The target is a bacterial RidA family protein.

Target sequence: MIEVAGTAPIGANVPGDVYAQTKRCLEIIAAALADAGGDVKHVTRTRIMLTDITQWREAARAHGEVFADVRPGCTFVEVSAFIDPEWLVEIEASAVID

Starting nanobody (VHH), numbered sequentially along the chain: QVQLQESGGGLVQAGGSLRLSCAGSGRTSGITHMAWFRQAPGKEREFVSSINLVIGRIVYRDSVKGRFTIARDNAANAVYLQMNSLKPEDTAVYYCAAFELSEVKEYWGQGTQVTVSS

A model of the two together, with the target as the first chain:
């Protein structure tokens, strides 16, 4: 069991939209999983935290491009804010490696 | 059930303005957010602006920030989108949407066409 804590879209030039921020979060999660000997294929659950729930479909689109064949259980939650006001999305994930 | 009706679309020259309206009817007491989306031909529907009716947070897509203003009319069950400094790339069908946060239920209007000519 690997738990990836809430992952923000950190890095240079934070993207301005939910879709792009979600893709960046998932890239960071994929790298973290690789460092632990895993892969996105091992993800069983994701939680997508948004500051604006009305944009959940943009996050779902980015998520689906990564997880279409894996189909983890995915939950969307609205939060009031993140530490950085430019962040629109944070994602946490759970994975199971044999 | 919630029903949404958009109005105010039309043809306008670049640099011009339009004001879109969205009137909600039916069971609206559970609605926590209202938003505007748009869809240009051959493209996916994209977020334009939202308002959280509970806490008042307003969000804009970056490309419309400073040009578009979302507002609610507390005296009427309506939400408006004031669109200024319109560009040809703003041409799209504009949809009003309403959201119930607790069950992630969403309701959509039929859309209103906005055409910005150069």
């Amino acid at each position: 069991m690997i738990e990836v804590a809430g992952t923000a879209p950190i890095g240079a030039n934070v993207p301005g939209d939910v879709y792009a921020q979600t893709k960046r979060c998932l890239e960071i999660i994929a790298a973290a999983l690789a460092d632990a000997g895993g892969d996105v294929k091992h993800v069983t659950r994701t939680r997508i935290m948004l500051t604006d729930i009305t944009q959940w479909r943009e996050a779902a689109r980015a998520h689906g491009e990564v997880f279409a064949d894996v189909r983890p259980g995915c939950t969307f939650v609205e939060v009031s804010a993140f530490i950085d006001p430019e962040w629109l999305v944070e994602i946490e994930a759970s994975a199971v490696i044999d | 059930q919630v029903q949404l009706q958009e109005s105010g679309g039309g043809l306008v020259q670049a640099g011009g303005s339009l004001r879109l309206s969205c009137a909600g009817s039916g069971r609206t007491s559970g609605i926590t957010h209202m938003a505007w989306f748009r869809q240009a031909p051959g493209k996916e529907r994209e977020f334009v602006s939202s308002i959280n009716l509970v806490i008042g947070r307003i969000v804009y897509r970056d490309s419309v920030k400073g040009r578009f203003t979302i507002a609610r009319d507390n005296a009427a069950n309506a939400v408006y989108l004031q669109m200024n400094s319109l560009k040809p790339e703003d041409t799209a069908v504009y949809y009003c949407a309403a959201f119930e946060l607790s069950e992630v239920k969403e309701y959509w209007g039929q859309g209103t066409q906005v055409t910005v000519s150069s």

All structures and binding changes here are computed, not measured, and reflect how a structure prediction model rates each variant's interface.

## Design 1

The reference, meaning the best design so far, is initially the starting nanobody. Its Ala35 (CDR1) packs against target Thr54, while its Glu106 (CDR3) hydrogen-bonds to Trp56 and forms a salt bridge with Arg57, both in a target helix. What is the predicted binding consequence of p.Ala35Glu/p.Glu106Gln?

Result: Decline, and a large one. The model cannot place this variant confidently. Glutamate may crowd Thr54, and neutral glutamine cannot form a salt bridge, so either substitution could be responsible.

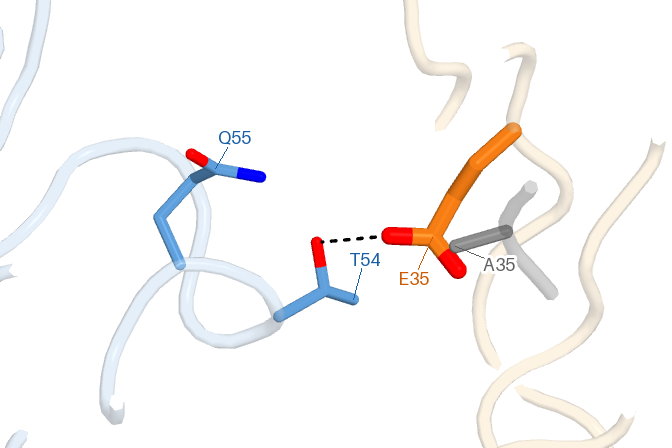
Close-up of p.Ala35Glu by target Thr54 and Gln55, with the old side chain gray, the new one orange and target residues blue. These views use one predicted model apiece and draw its polar contacts as dashes; some don't hold up in repeat predictions, and the text doesn't count them.

## Design 2

Binder Val59 (CDR2) rests against Asp52 in a target loop, and Glu106 holds the target helix. Is p.Val59Pro/p.Glu106Tyr predicted to be a stronger binder?

Result: No, a much weaker one, with no dependable binding arrangement. Proline may distort the backbone, while tyrosine removes the charge facing target Arg57.

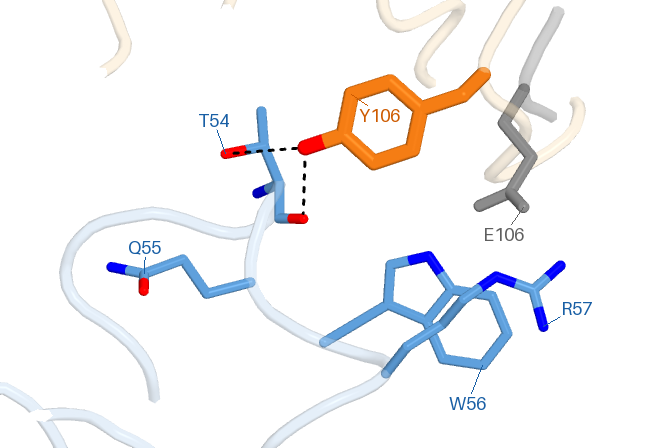
p.Glu106Tyr near target Trp56 and Arg57.

## Design 3

Here only binder Glu106, the partner of target Trp56 and Arg57, changes. Could p.Glu106Tyr cost the binder some of its predicted grip?

Result: Yes, the modelled grip loosens greatly, and the binder's position becomes uncertain. This substitution is damaging by itself, probably because a bulky, neutral ring cannot replace a carboxylate that both accepts a hydrogen bond and pairs with arginine.

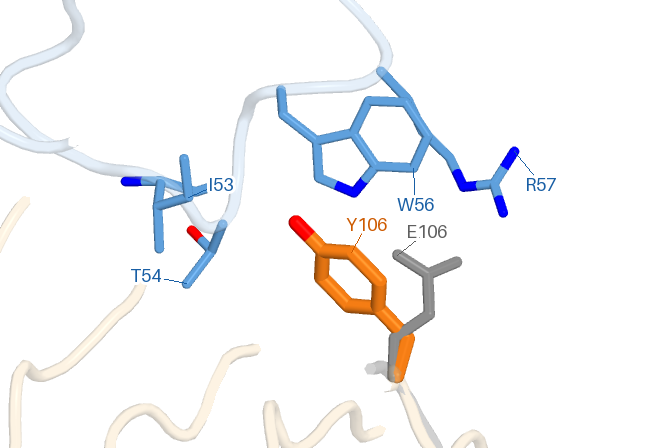
p.Glu106Tyr laid onto the reference pose, near target Trp56 and Arg57.

## Design 4

The binder's own Arg57 (CDR2) hydrogen-bonds to the backbone of target Thr51 and Ser80 and packs on Ser80. Binder Phe99 (CDR3) lies against target Thr54. How does p.Arg57Val/p.Phe99Leu look for predicted binding?

Result: Very poor; no convincing complex emerges. Valine's side chain cannot donate hydrogen bonds, and leucine may cover Thr54 less fully, though the two effects cannot be separated.

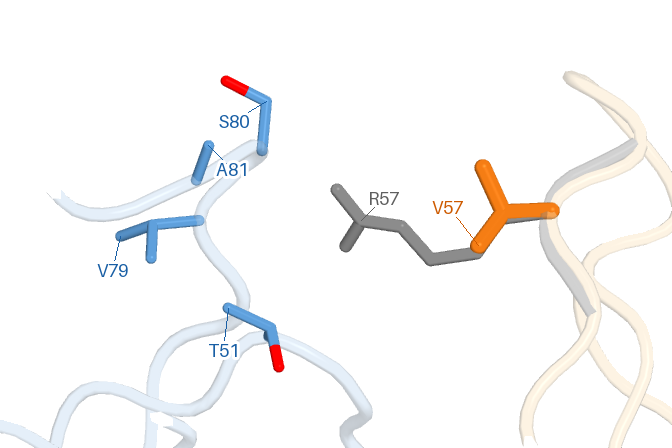
p.Arg57Val laid onto the reference pose, near target Thr51 and Ser80.

## Design 5

Binder Arg57 reaches the target backbone, and binder Leu101 (CDR3) packs against target Ile53. Would the binder be expected to bind better or worse after p.Arg57Phe/p.Leu101Asn?

Result: Far worse, apparently, and it finds no reliable placement. Both substitutions plausibly mismatch their surroundings, putting a nonpolar ring by polar backbone groups and a polar amide by hydrophobic Ile53.

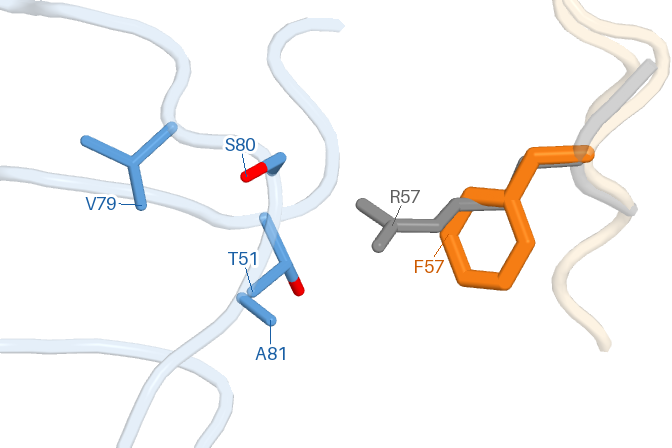
p.Arg57Phe laid onto the reference pose, near target Thr51 and Ser80.

## Design 6

Binder Ala35 and Leu101 touch neighboring target loop residues, Thr54 and Ile53 respectively. What verdict describes the predicted effect of p.Ala35Thr/p.Leu101Met on binding?

Result: Decline. The modelled arrangement is too doubtful to show contacts. Threonine adds bulk and polarity, and methionine is more flexible than leucine; either might spoil a close fit.

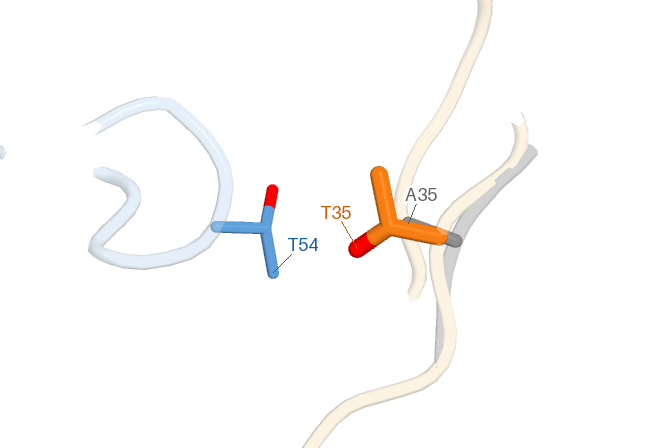
p.Ala35Thr laid onto the reference pose, beside target Thr54.

## Design 7

Binder His33 (CDR1) packs against target Ile53, Thr54 and Glu78, and hydrogen-bonds to Glu78, which sits on a strand. Does p.His33Asn make a stronger binder in the model?

Result: Yes, stronger as predicted, and it becomes the reference. Asn33 keeps the hydrogen bond and the packing on Ile53 and Thr54, but no longer packs on Glu78. Its compact amide may deliver the same bond with an easier fit than the ring.

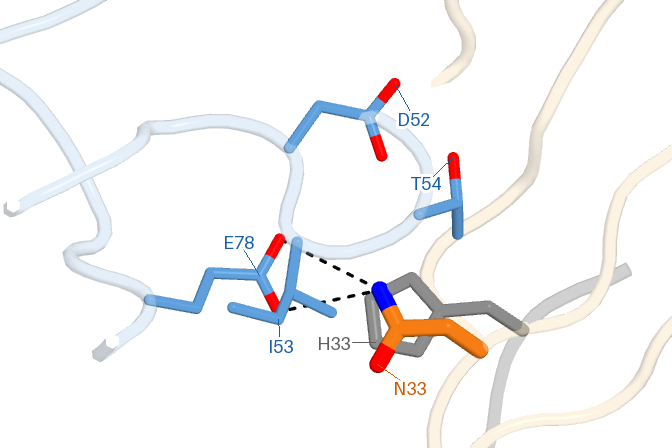
p.His33Asn among target Ile53, Thr54 and Glu78.

## Design 8

Binder Ser50 (CDR2) hydrogen-bonds to target Asp52 and nestles against Thr54. Might p.Ser50Arg weaken the binder's modelled hold?

Result: Yes, the predicted hold loosens sharply, leaving no trustworthy pose. Although arginine could in principle pair with Asp52, it is probably too long for the space serine occupies.

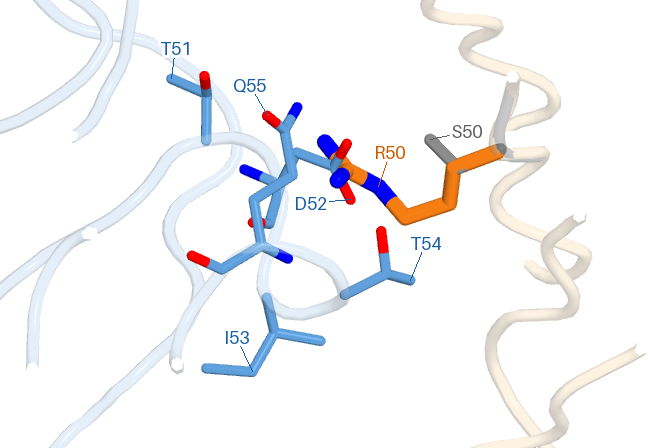
p.Ser50Arg laid onto the reference pose, near target Asp52 and Thr54.

## Design 9

Binder Val59 touches target Asp52, whereas binder Ser102 (CDR3) has no lasting contact. What is the predicted binding outlook for p.Val59Phe/p.Ser102Ala?

Result: Unremarkable, with computed binding about unchanged, so the reference stays. Phe59 spreads across target Thr51, Asp52 and Leu88, and Ala102 remains out of steady contact. The wider packing brings no net gain in this pairing.

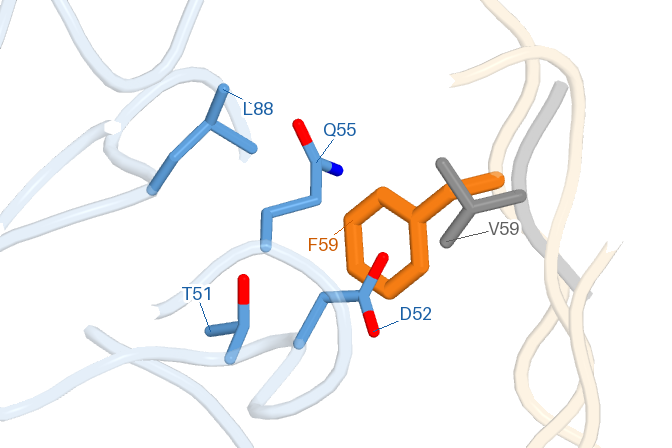
p.Val59Phe near target Thr51, Asp52 and Leu88.

## Design 10

In the current reference, binder Leu101 packs on both Ile53 and Glu78 of the target, and Val59 on Asp52. Should predicted binding be better or worse after p.Val59Phe/p.Leu101Ile?

Result: Worse, by the model's reckoning. Ile101 keeps Glu78 but loses Ile53, and Phe59 meets Thr51 and Asp52 without Leu88. Since Design 9 tolerated Phe59, suspicion falls on isoleucine, which branches closer to the backbone, though it is not tested alone.

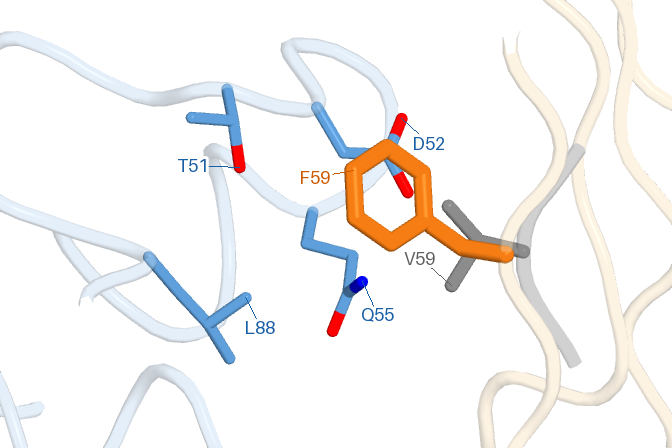
p.Val59Phe with target Thr51, Asp52 and Leu88.

## Design 11

Binder Ala35 sits against target Thr54, and Leu101 against Ile53 and Glu78. How is p.Ala35Ser/p.Leu101Ile predicted to affect binding?

Result: Decline. The drop is large, and the model settles on no clear complex. Serine may bring an unsatisfied hydroxyl into a snug contact, compounding any packing lost with isoleucine.

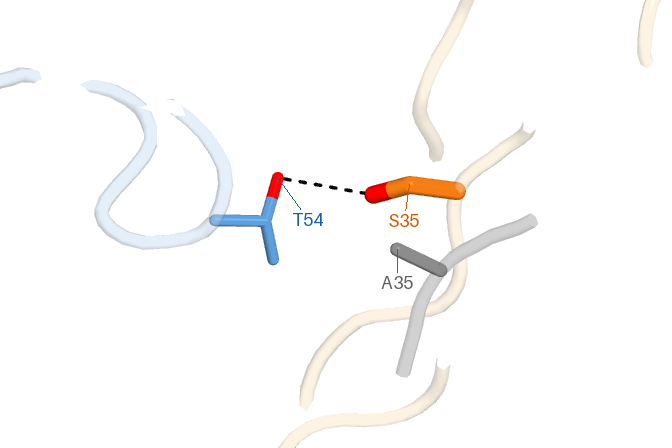
p.Ala35Ser beside target Thr54.

## Design 12

Binder Ser50 hydrogen-bonds to target Asp52, and Glu106 engages target Trp56 and Arg57. Is p.Ser50Tyr/p.Glu106Phe expected to bind more strongly?

Result: No, it is predicted to be far weaker, with its placement unresolved. The rings probably overfill position 50 and remove the salt bridge at 106, echoing Designs 8 and 3.

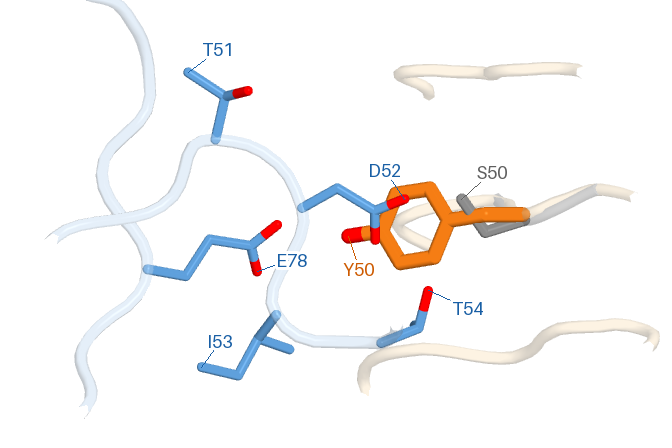
p.Ser50Tyr laid onto the reference pose, near target Asp52 and Thr54.

## Design 13

Binder Arg57 now hydrogen-bonds only to the backbone of target Ser80, while Glu106 still pairs with the target helix. Could p.Arg57Ser/p.Glu106Leu reduce the predicted grip?

Result: Yes, the computed grip slackens severely, and no credible pose remains. Serine is likely too short to reach Ser80, and leucine can make neither of glutamate's polar interactions.

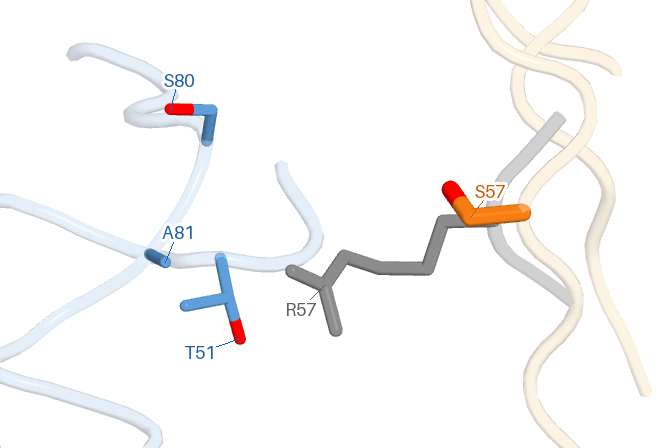
p.Arg57Ser laid onto the reference pose, near target Thr51 and Ser80.

## Design 14

Binder Val59 packs on target Asp52, and binder Val104 (CDR3) on target Trp56. How does p.Val59Phe/p.Val104Ser look for modelled binding?

Result: Promising: predicted binding improves, and both substitutions enter the reference. Phe59 covers target Thr51, Asp52 and Leu88, while Ser104 has no steady contact. Phe59 packed the same residues in Design 9 without a net gain, so Ser104 may contribute, alone or with the ring, but the contacts do not show how.

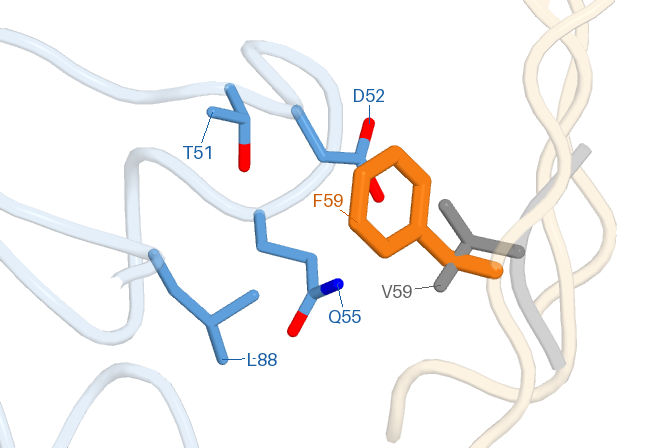
p.Val59Phe alongside target Thr51, Asp52 and Leu88.

## Design 15

Binder Ser50 hydrogen-bonds to target Asp52, and binder Asn52 (CDR2) to target Glu78. Would the model have it bind better or worse after p.Ser50Val/p.Asn52Glu?

Result: Much worse, it seems, with no well-defined complex. Valine lacks serine's hydroxyl, and glutamate would set a negative charge beside Glu78. Either could upset the pairing with these acidic target residues.

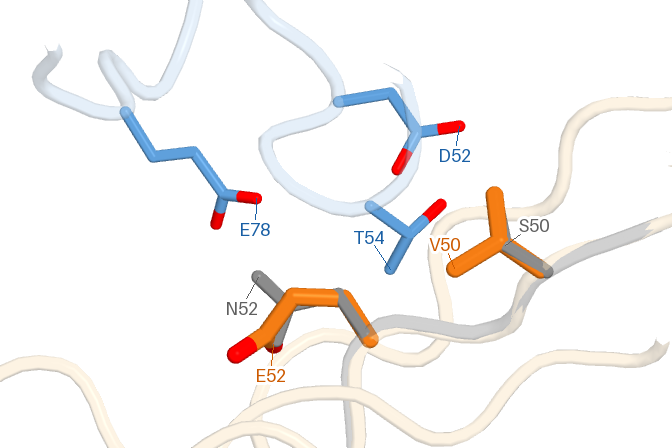
p.Ser50Val/p.Asn52Glu laid onto the reference pose, near target Asp52, Thr54 and Glu78.

## Design 16

Binder Asn33 now packs on target Thr54 and hydrogen-bonds to Glu78, while binder Arg57 packs on target Ser80 and bonds to its backbone. Which verdict sums up predicted binding for p.Asn33Tyr/p.Arg57Trp?

Result: Decline, by a wide margin. The model is unsure where the binder sits. Large aromatic side chains may crowd these sites or misplace their hydrogen-bonding groups.

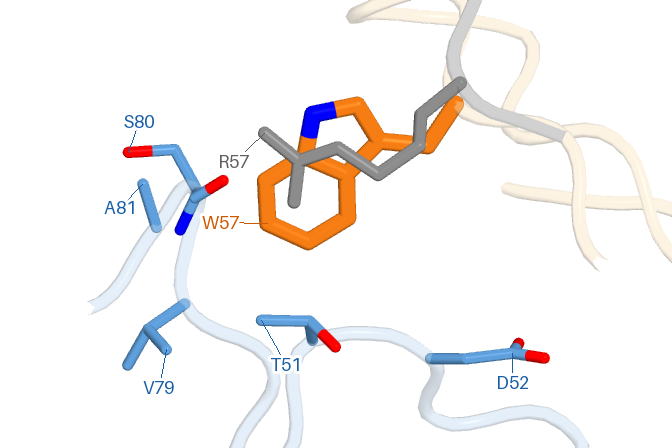
p.Arg57Trp laid onto the reference pose, near target Thr51 and Ser80.

## Design 17

Binder Val54 and Ile58, both in CDR2, make no consistent contact with the target. Is p.Val54Arg/p.Ile58Leu a stronger binder in the prediction?

Result: Yes, it is modelled as stronger, and both substitutions are carried forward. Neither new residue touches the target steadily, so contacts do not explain the gain. An effect on CDR2 shape, or arginine's long-range attraction to the acidic target, is possible.

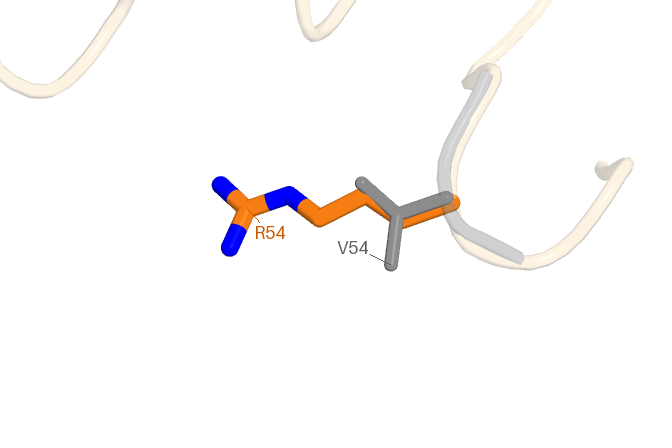
p.Val54Arg, with no target residue near enough to draw.

## Design 18

Binder Phe59 lies across target Thr51, Asp52 and Leu88. Could p.Phe59Lys cost some of the modelled grip?

Result: Yes, the predicted grip loosens. Lys59 hydrogen-bonds to Thr51 and packs on Asp52 but loses Leu88. Elsewhere, binder Arg57 gains a bond to the backbone of target Val79 and packing on Ser80, while binder Leu101 loses target Glu78. The new bonds apparently do not repay the lost packing.

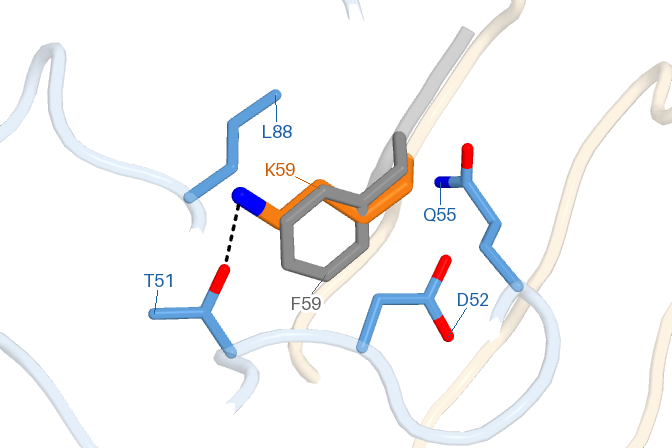
p.Phe59Lys near target Thr51, Asp52 and Leu88.

## Design 19

Binder Asn33 touches target Thr54 and hydrogen-bonds to Glu78. How do the predicted binding prospects look for p.Asn33Ser?

Result: Poor; computed binding deteriorates, and the reference stays. Ser33 only grazes Thr54 and Glu78. It is probably too short for the hydrogen bond that both histidine and asparagine make.

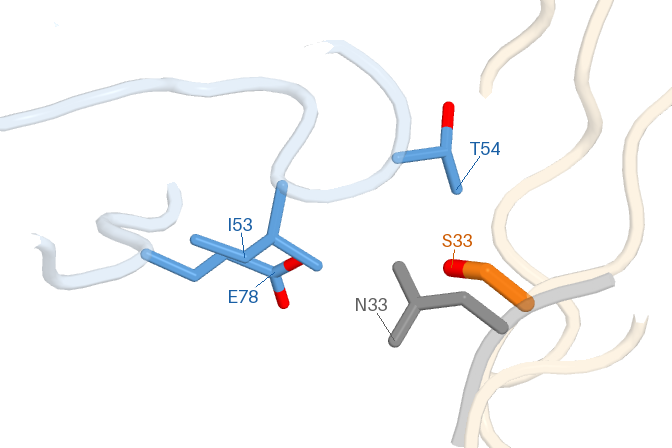
p.Asn33Ser near target Thr54 and Glu78.

## What this target wants

The best design overall is Design 17, which differs from the start by p.His33Asn/p.Val54Arg/p.Ile58Leu/p.Val59Phe/p.Val104Ser. It is predicted to bind far better than the starting nanobody, with a moderately confident interface.

Final sequence: QVQLQESGGGLVQAGGSLRLSCAGSGRTSGITNMAWFRQAPGKEREFVSSINLRIGRLFYRDSVKGRFTIARDNAANAVYLQMNSLKPEDTAVYYCAAFELSESKEYWGQGTQVTVSS

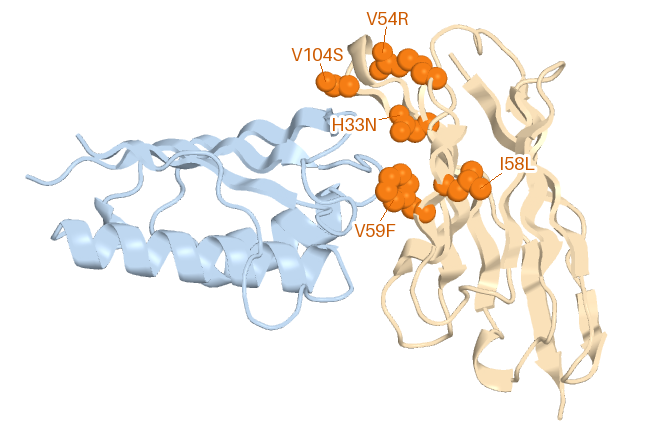
The final complex, with the target pale blue, the binder pale orange and the side chains that differ from the start as orange spheres.

The predictions favor a close fit around the target loop from Thr51 to Gln55, flanked by polar anchors. Single substitutions give the clearest guidance. Binder position 106 favors glutamate, facing target Trp56 and Arg57. Position 50 favors small, polar serine for target Asp52. Position 33 favors asparagine, compact yet long enough to bond to target Glu78. At position 59, phenylalanine against target Thr51, Asp52 and Leu88 beats lysine, although its advantage over valine is not isolated.

Paired substitutions suggest, less firmly, keeping binder Ala35 and Phe99 against target Thr54, Leu101 against Ile53 and Glu78, Asn52 as a second partner for Glu78, and Arg57 reaching the Ser80 backbone. Framework Phe47 packs on target Gln55 but is untested. Binder Arg54, Leu58 and Ser104 accompany predicted gains without steady contacts.

The predictions argue against removing the charge at binder position 106, adding bulk at 50 or shortening 33 to serine. More tentatively, they discourage enlarging Ala35, replacing binder Arg57 or Leu101, and placing an acid opposite target Glu78.